Side-chain requirements of a nanobody against Cas6/Cmx6

A surface that mixes hydrocarbon, aromatic and charged groups poses a problem of matching: a binder must fit its shape while compensating for the water it strips from polar atoms. The site considered here is such a surface, formed by helices, strands and loops of the type I-MYXAN CRISPR-associated protein Cas6/Cmx6 from Cyanophyceae. The binder is a 120-residue nanobody. All structures and binding outcomes are computed rather than measured.

Target sequence: MIASVGFSASQDVDLGLEPFVELCFPVRGKYLPADHGYALFCGWVNLDSEIRKQKTVSILTVPGFPDKQGKIILNEYSCLRVRVPIPLIPLAYKLAGKSIRLGIHEIQIGIPEIFTLKPASKLKSRIVVIKGHSEPQSFLVTAQRQLDDLGISAQISIPKDRQGEFCRKTIKVKRYTIVGFTTEVSGLSDDDSIKLQQWGIGGKRHMGCGYFLPCKGGKNV

Starting nanobody: EVQLLESGGGLVQPGGSLRLSCAASGFTGRDVLMSWVRQAPGKGPEWVSAIIASGGTISYADSVKGRFTISRDNSKNTLYLQMNSLRAEDTAVYYCAKFVLIRDKIIDYRGQGTLVTVSS

Computed backbone of the complex, before any changes:
């Protein structure tokens, strides 16, 4: 089942029937807060408020080297990844050549490369958030239901840390902290892996949540 | 060699109509998305309209919705933009753009543009 998507009056398209692509923007800058998903989304909204209406878009936070002061250090591998259905390539492509301000920090957005999504039998999201489900057991039940709603047959889990505790993560949105979990999905068919990468699960997909990436060495069998 | 050649621009009065064409040749990859982008004097580029190569999905900027129609003819490798009820603010150079899949990467191509002037 293709999830329902909102579409703005500025575009006459049925986004639910189109394949997704990933735009990979080179990013130049020095530092970002380690937790910058909300600020990044706000920066995009300031450039083009249309993104707020486009529920199918997923935005991954920029990677970098963590420092000891709650920041990341940007380098030549730092990039902004965005997943959109094909008709929304123009919306995302408008970021090329722009600057985004995140508090006292600023990043320059380069010209993106655009890729098809690739299947993988195992995918991982750094954080999935599901409103009202901040305990591992209730989270997994609800996350499984969301996979079922997408028609995905696969195994879902929360990896454990070195202390044997479920990997719990947080993001800050305005004045409040949102709890979620690192989430792995395995046993994915090729078609199901594409569905999961396209649609994700959980909320805050504009802020780096529910963005599933292939696991290293994720092979079938 | 790949080429995108726009034509059909010119001078037209407000309320008038024009039809732009974009002939494509030399492409070896699979078309993903074709679009029209315009750039008014002293302004940045603006996406006007896009159509997916599969033909099922069309989008328009709010500023042209209801007045402009994008279409294509695959047998002629040609993209069209029908522009009706033209206004002075539609004055711009109009570029044809094409996104083409080559292996796992989508490459963006753009033509040289055709000038549309809407003036009394």
């Amino acid at each position: 089942m293709i999830a329902s998507v909102g579409f703005s009056a500025s575009q006459d398209v049925d986004l639910g029937l189109e394949p997704f692509v990933e735009l990979c923007f080179p990013v130049r800058g020095k530092y970002l807060p380690a937790d910058h998903g909300y600020a990044l989304f706000c920066g995009w909204v300031n450039l083009d408020s249309e993104i707020r209406k486009q529920k199918t878009v997923s935005i991954l936070t920029v990677p970098g080297f963590p420092d000891k002061q709650g920041k990341i250090i940007l380098n030549e591998y730092s990039c902004l990844r965005v997943r959109v259905p094909i008709p929304l390539i123009p919306l995302a492509y408008k970021l090329a050549g722009k600057s985004i301000r995140l508090g006292i920090h600023e990043i320059q957005i380069g010209i993106p490369e655009i890729f098809t999504l690739k299947p993988a039998s195992k995918l991982k999201s750094r954080i999935v958030v599901i409103k009202g489900h901040s305990e591992p057991q209730s989270f997994l039940v609800t996350a499984q239901r969301q996979l079922d709603d997408l028609g995905i047959s696969a195994q879902i889990s929360i990896p454990k840390d070195r202390q044997g505790e479920f990997c719990r993560k947080t993001i800050k949105v305005k004045r409040y902290t949102i709890v979620g979990f690192t989430t792995e999905v395995s046993g994915l068919s090729d078609d199901d892996s594409i569905k999961l990468q396209q649609w994700g699960i959980g909320g805050k997909r504009h802020m780096g949540c529910g963005y599933f990436l292939p696991c290293k060495g994720g092979k079938n069998v | 060699e790949v080429q995108l050649l726009e034509s059909g621009g010119g001078l037209v009065q407000p309320g008038g109509s024009l039809r732009l064409s974009c002939a494509a040749s030399g492409f070896t990859g699979r078309d993903v998305l074709m679009s029209w982008v315009r750039q008014a004097p002293g302004k940045g580029p603006e996406w006007v309209s896009a159509i997916i190569a599969s033909g099922g999905t069309i989008s328009y900027a709010d500023s042209v919705k209801g007045r402009f129609t994008i279409s294509r003819d695959n047998s002629k490798n040609t993209l069209y933009l029908q522009m009706n009820s033209l206004r002075a603010e539609d004055t711009a150079v109009y570029y044809c753009a094409k996104f083409v899949l080559i292996r796992d990467k989508i490459i963006d191509y753009r033509g040289q543009g055709t000038l549309v002037t809407v003036s009394s």

Residues are numbered sequentially along each chain, without an antibody scheme. In the starting model, the binder's Val32 and Leu33 in CDR1 rest on target Ile86, and its framework Trp47 lies against target Pro90 and Lys94. CDR2 meets target Glu18 and Pro87. In CDR3, Phe99 sits against a nonpolar patch, while Asp104 and Ile106 form backbone hydrogen bonds with target Thr116 and Ile114, respectively. Each step mutates the template, meaning the best design so far, and is compared with it.

Against the target, the I52F+T57S variant is predicted to perform far worse than the template. In CDR2, Ile52 originally touches target Glu18 and Pro87, while Thr57 hydrogen-bonds to that glutamate and also rests on the proline. The variant adopts a different pose, with Phe52 against target Ile86, Pro87 and Pro90, and Ser57 only grazing Pro90. The loss may reflect the bulkier ring, the missing hydrogen bond or both. Neither mutation is kept.

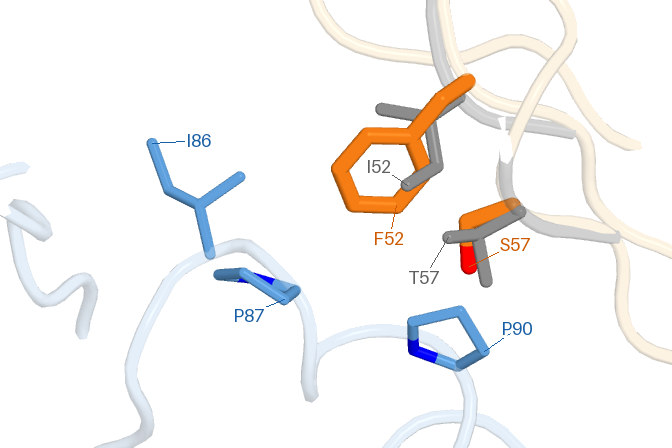
I52F+T57S near target Ile86, Pro87 and Pro90, with the old binder laid onto the new pose, old side chains gray, new ones orange and target residues blue. The close-ups each come from a single predicted structure, whose polar contacts are dashed; the description keeps to bonds found in a majority of the models.

With D108L, the binder is predicted to grip the target better. Asp108 in CDR3 both touches and hydrogen-bonds to target Tyr93. Leucine gives up the bond but stays against the tyrosine, and binder Leu33 gains contact with target Pro90. A nonpolar side chain plausibly suits the aromatic ring better than a carboxylate, which is costly to remove from water. This variant becomes the template.

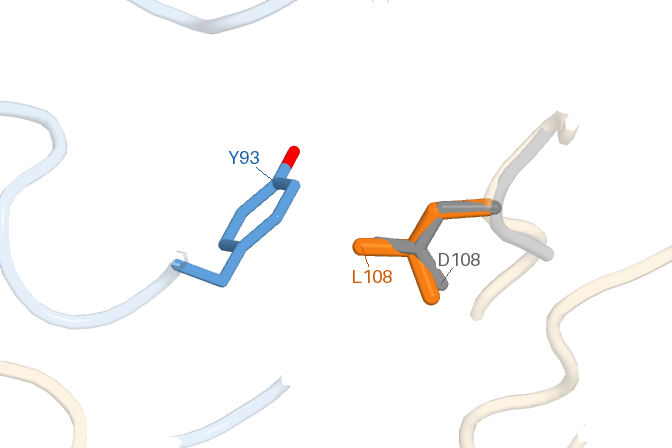
D108L beside target Tyr93.

The modelled effect of I52K is reduced target engagement. Binder Ile52 rests on target Pro87, whereas lysine trades that contact for a salt bridge with target Glu18. An ion pair that competes with water may be worth less here than nonpolar contact with the proline ring. The template keeps Ile52.

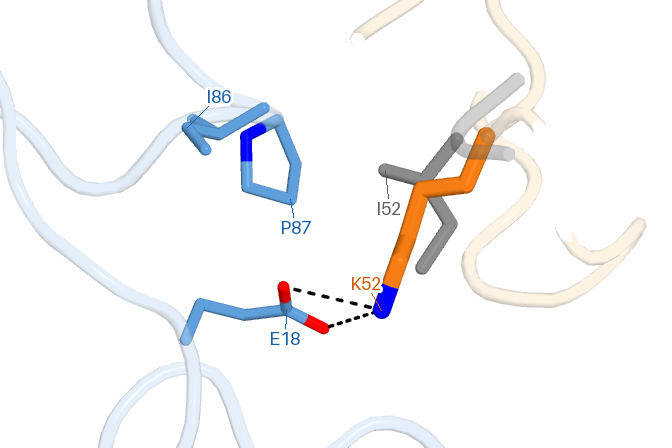
I52K with target Glu18, Ile86 and Pro87.

Following S59D+I106V, the nanobody is expected to bind about as strongly as before. Ser59 in CDR2 touches target Phe7, but aspartate finds no lasting partner. In CDR3, Val106 retains both the packing and the backbone hydrogen bond with target Ile114, although it loses isoleucine's contact with target Val21. The pose shifts, and binder Leu33 picks up target Pro87. The mutations may be individually mild or may offset each other, and neither is carried forward.

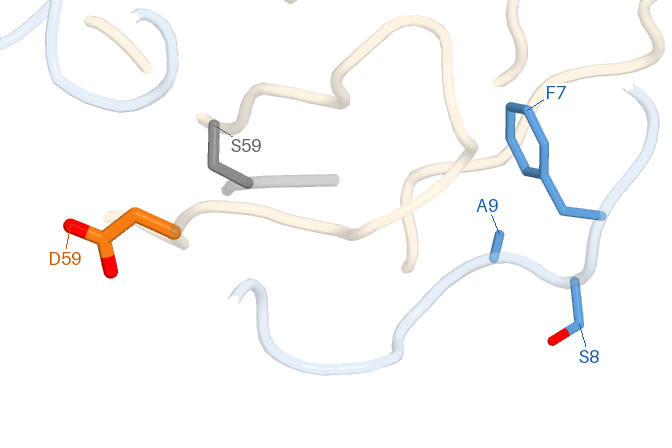
S59D with target Phe7, Ser8 and Ala9.

It would seem that I58L leaves predicted affinity higher. Ile58 in CDR2 only brushes target Ser8, Ala9 and Ser10, while leucine, in a shifted pose, settles against target Phe7. The two side chains are isomers, so shape is the likely cause: branching farther from the backbone may bring the methyl groups within reach of the ring. I58L enters the template.

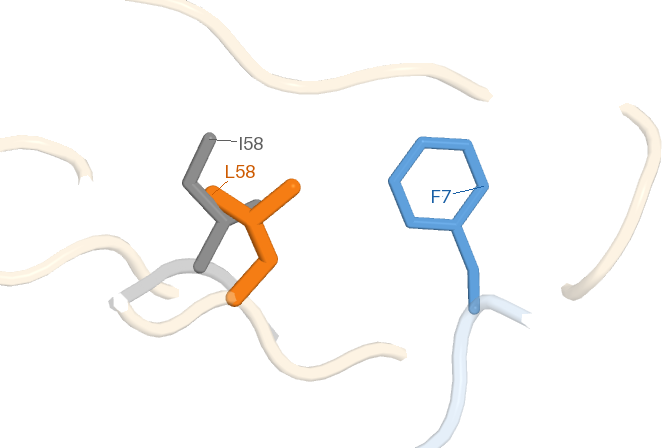
I58L beside target Phe7.

The F99K+L101I variant performs far worse than the template in the prediction. Within CDR3, Phe99 lies against target Ile89, Tyr93 and Ile114, and Leu101 against target Thr116. The variant cannot be placed reliably, so its contacts are unknown. A charge directed at a nonpolar patch is a plausible cause, but this step does not separate the mutations. Both are dropped.

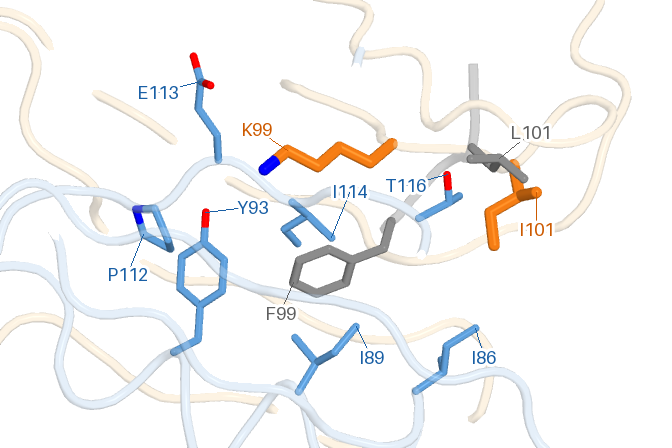
F99K+L101I with target residues including Ile89, Tyr93, Ile114 and Thr116.

With L33I, the computed grip on the target is about the same. Leu33 in CDR1 touches target Ile86, Pro87 and Pro90, and isoleucine exchanges Pro87 for Ile89. As the pose adjusts, binder Ser54 gains a hydrogen bond to target Glu18, while binder Thr57 and Leu101 lose target Pro87 and Thr116, respectively. These changes appear to balance, and Leu33 stays.

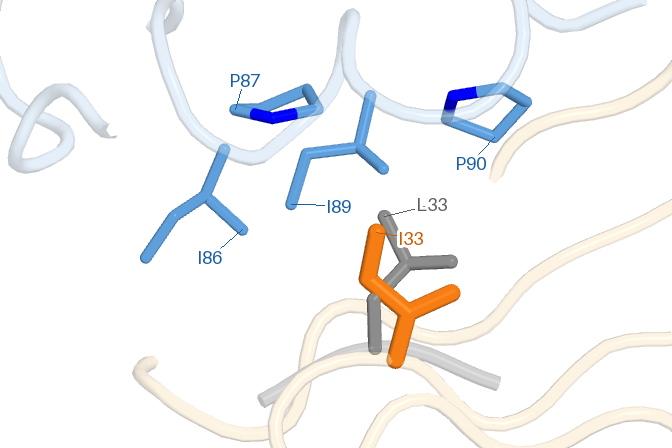
L33I with target Ile86, Pro87, Ile89 and Pro90.

The predicted effect of V32W+F99L on target engagement is a large reduction. In the template, Val32 touches target Ile86 and Phe99 spans target Ile89, Tyr93 and Ile114. No dependable pose emerges for the variant. Tryptophan could crowd CDR1, and leucine could underfill the space left by the CDR3 ring, but neither can be blamed alone. The template is unchanged.

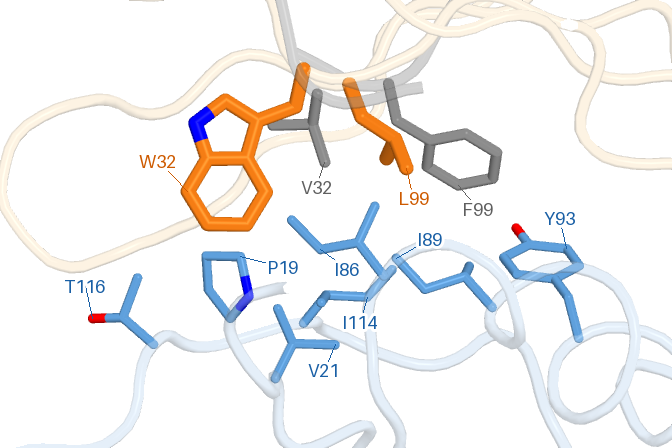
V32W+F99L with target residues including Ile86, Ile89, Tyr93 and Ile114.

Following L58T, the nanobody is predicted to bind more weakly. Leu58 lies on target Phe7, whereas the shorter, more polar threonine holds no persistent contact. The pose shifts, separating binder Thr57 from target Val13 and bringing binder Asp62 near the like charge of target Glu50. Lost packing and repulsion may both contribute, and Leu58 is retained.

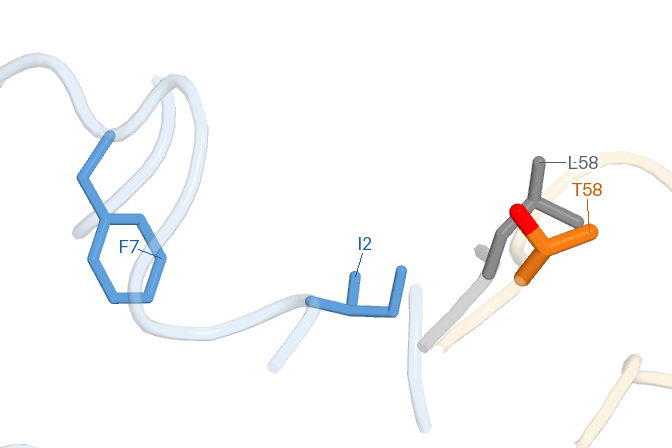
L58T with target Ile2 and Phe7.

G56Q+F99Y appears to leave computed affinity far lower. Position 56 in CDR2 is marginal either way, grazing target Val13 as glycine and target Asp12 as glutamine. Binder Tyr99 keeps target Ile89 and Ile114 but loses Tyr93. In the shifted pose, binder Trp47 also loses that tyrosine, and binder Thr57 leaves target Val13. The added hydroxyl may fit the patch poorly, although replacing a flexible glycine could also strain CDR2. Neither mutation is adopted.

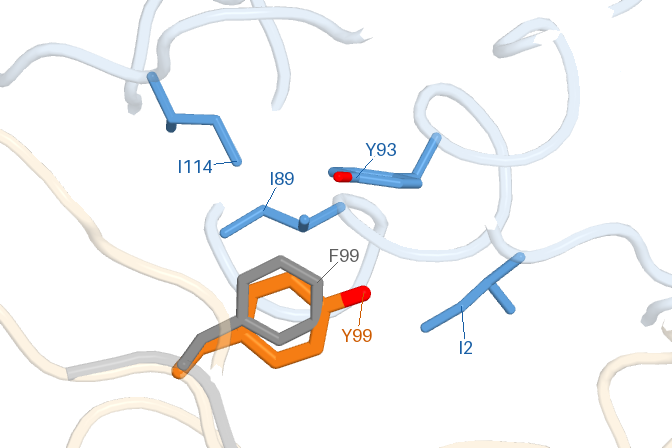
F99Y with target Ile2, Ile89, Tyr93 and Ile114.

Against the target, the F99I variant is modelled as performing far worse than the template. Where Phe99 had contacted target Ile89, Tyr93 and Ile114, the isoleucine variant yields no trustworthy pose. This single mutation isolates the position and suggests that hydrophobicity alone is insufficient: the patch probably needs the reach and flat face of the phenyl ring. Phe99 remains.

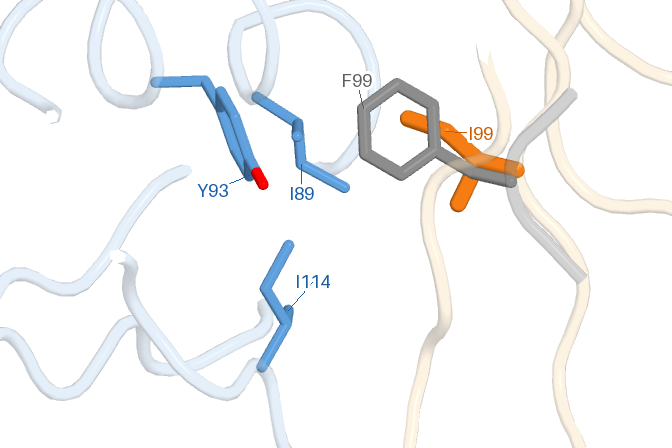
F99I with target Ile89, Tyr93 and Ile114.

With L58K+L108D, the binder is expected to grip the target far worse. Lys58 fails to hold leucine's contact with target Phe7, and Asp108 hydrogen-bonds to target Tyr93 in place of leucine's packing. Binder Trp47 also loses target Lys94. The share of each mutation is unknown, but the result agrees with earlier steps favoring leucine beside each aromatic ring. Both leucines stay.

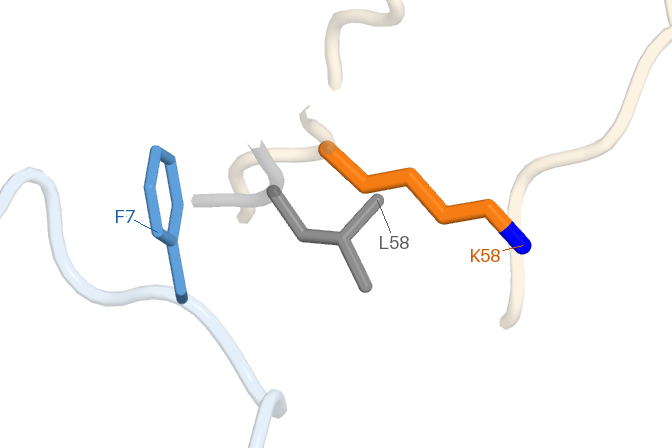
L58K beside target Phe7.

The computed effect of T57Y+I107T is improved target engagement. Thr57 in CDR2 touches target Val13 and Pro87. With a shift in pose, tyrosine keeps the proline and reaches target Leu15 in place of Val13. Position 107 in CDR3 makes no sustained target contact before or after. The broad aromatic surface offers the more visible explanation, but an indirect contribution from Thr107 cannot be excluded. Both mutations enter the template.

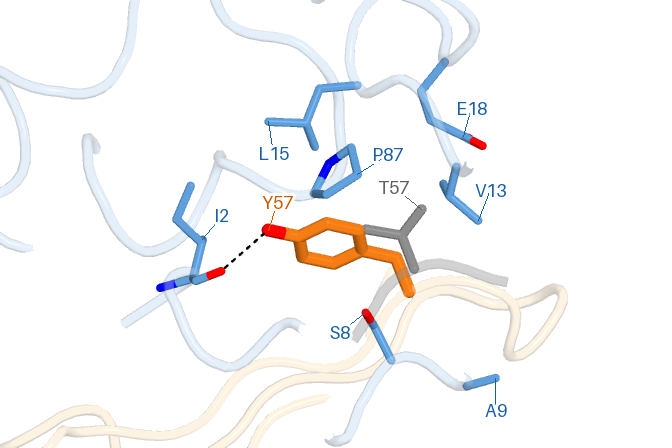
T57Y with target residues including Val13, Leu15, Glu18 and Pro87.

Following S59G, predicted binding is weaker. In this template Ser59 has no stable target partner. Glycine only skims target Phe7, which binder Ala50 now also touches. These contacts do not explain the loss, though glycine might loosen the backbone next to binder Leu58. Ser59 is kept.

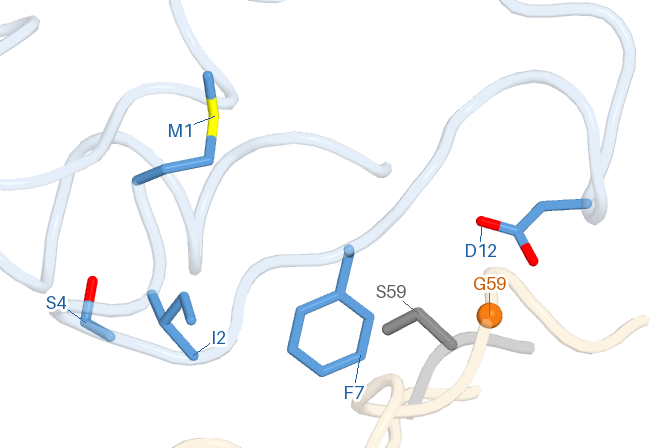
S59G with target residues including Ile2, Ser4 and Phe7.

It would seem that L108T leaves modelled affinity much lower. Binder Leu108 sits against target Tyr93, whereas threonine makes only glancing contact with that residue and target Ile114. It is probably too short and too polar to cover the ring, and the mutation is not kept.

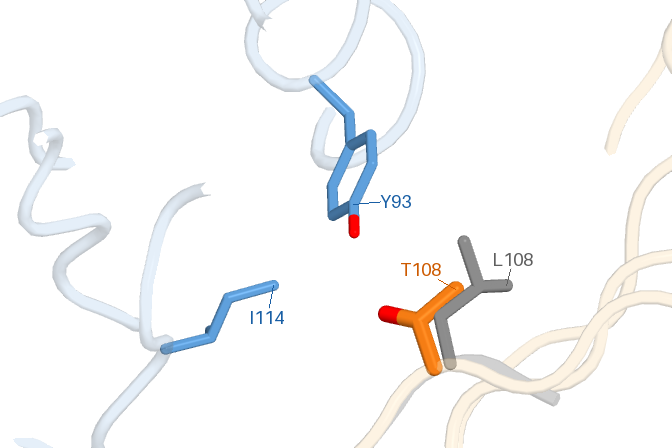
L108T with target Tyr93 and Ile114.

The L108V variant is predicted to perform worse than the template. Valine, like leucine, rests on target Tyr93, but the pose shifts. Valine resembles threonine in shape and costs less, which suggests that nonpolar character helps here and that leucine's extra reach helps further. Leu108 is retained.

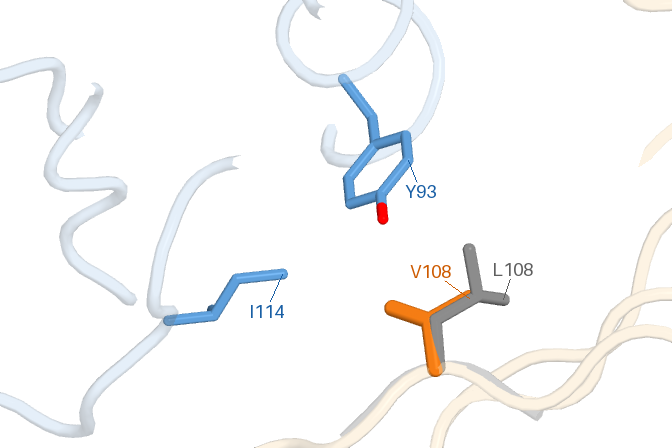
L108V with target Tyr93 and Ile114.

The best design of the series carries T57Y+I58L+I107T+D108L. It is predicted to bind far better than the starting nanobody, and its interface is modelled with confidence.

Final nanobody: EVQLLESGGGLVQPGGSLRLSCAASGFTGRDVLMSWVRQAPGKGPEWVSAIIASGGYLSYADSVKGRFTISRDNSKNTLYLQMNSLRAEDTAVYYCAKFVLIRDKITLYRGQGTLVTVSS

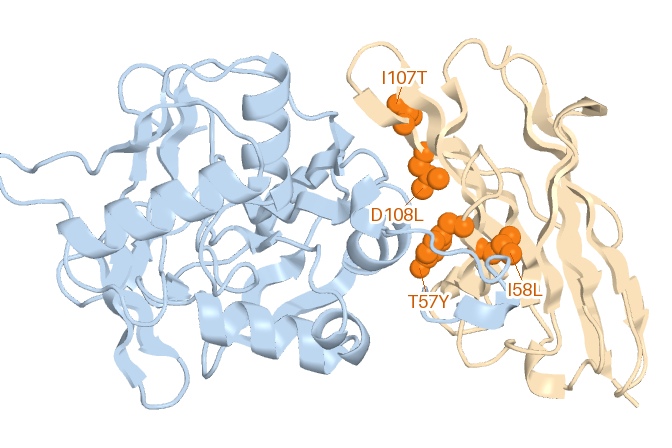
The whole final complex, with the target pale blue, the binder pale orange and side chains that differ from the start as orange spheres.

The predictions favor a binder that covers this target's nonpolar groups with side chains of closely matched shape. Phenylalanine at binder position 99, against target Ile89, Tyr93 and Ile114, appears central, since every variant lacking it fares far worse. Leucine is preferred at binder position 108 beside target Tyr93 and at position 58 beside target Phe7. Around target Pro87, the models favor binder Ile52 and Tyr57, the latter also reaching target Leu15 but assessed only together with Thr107.

The binder's Val32, Leu33 and Trp47 extend the packing along the target segment from Ile86 to Lys94, and its Tyr60 adds contact with target Phe7. CDR3 supplies the polar links: backbone hydrogen bonds from Asp104 and Ile106 to target Thr116 and Ile114, and salt bridges from Asp104 and Lys105 to target Lys118 and Glu113. These appear in both the starting and final models, although no step tests their worth.

There is some predicted latitude on the binder for isoleucine at 33, and for valine at 106 paired with aspartate at 59. The predictions disfavor trading nonpolar packing for a charged side chain at 52 or 108, placing short or polar residues at 58 or 108, introducing glycine at 59, and replacing the phenyl ring at 99.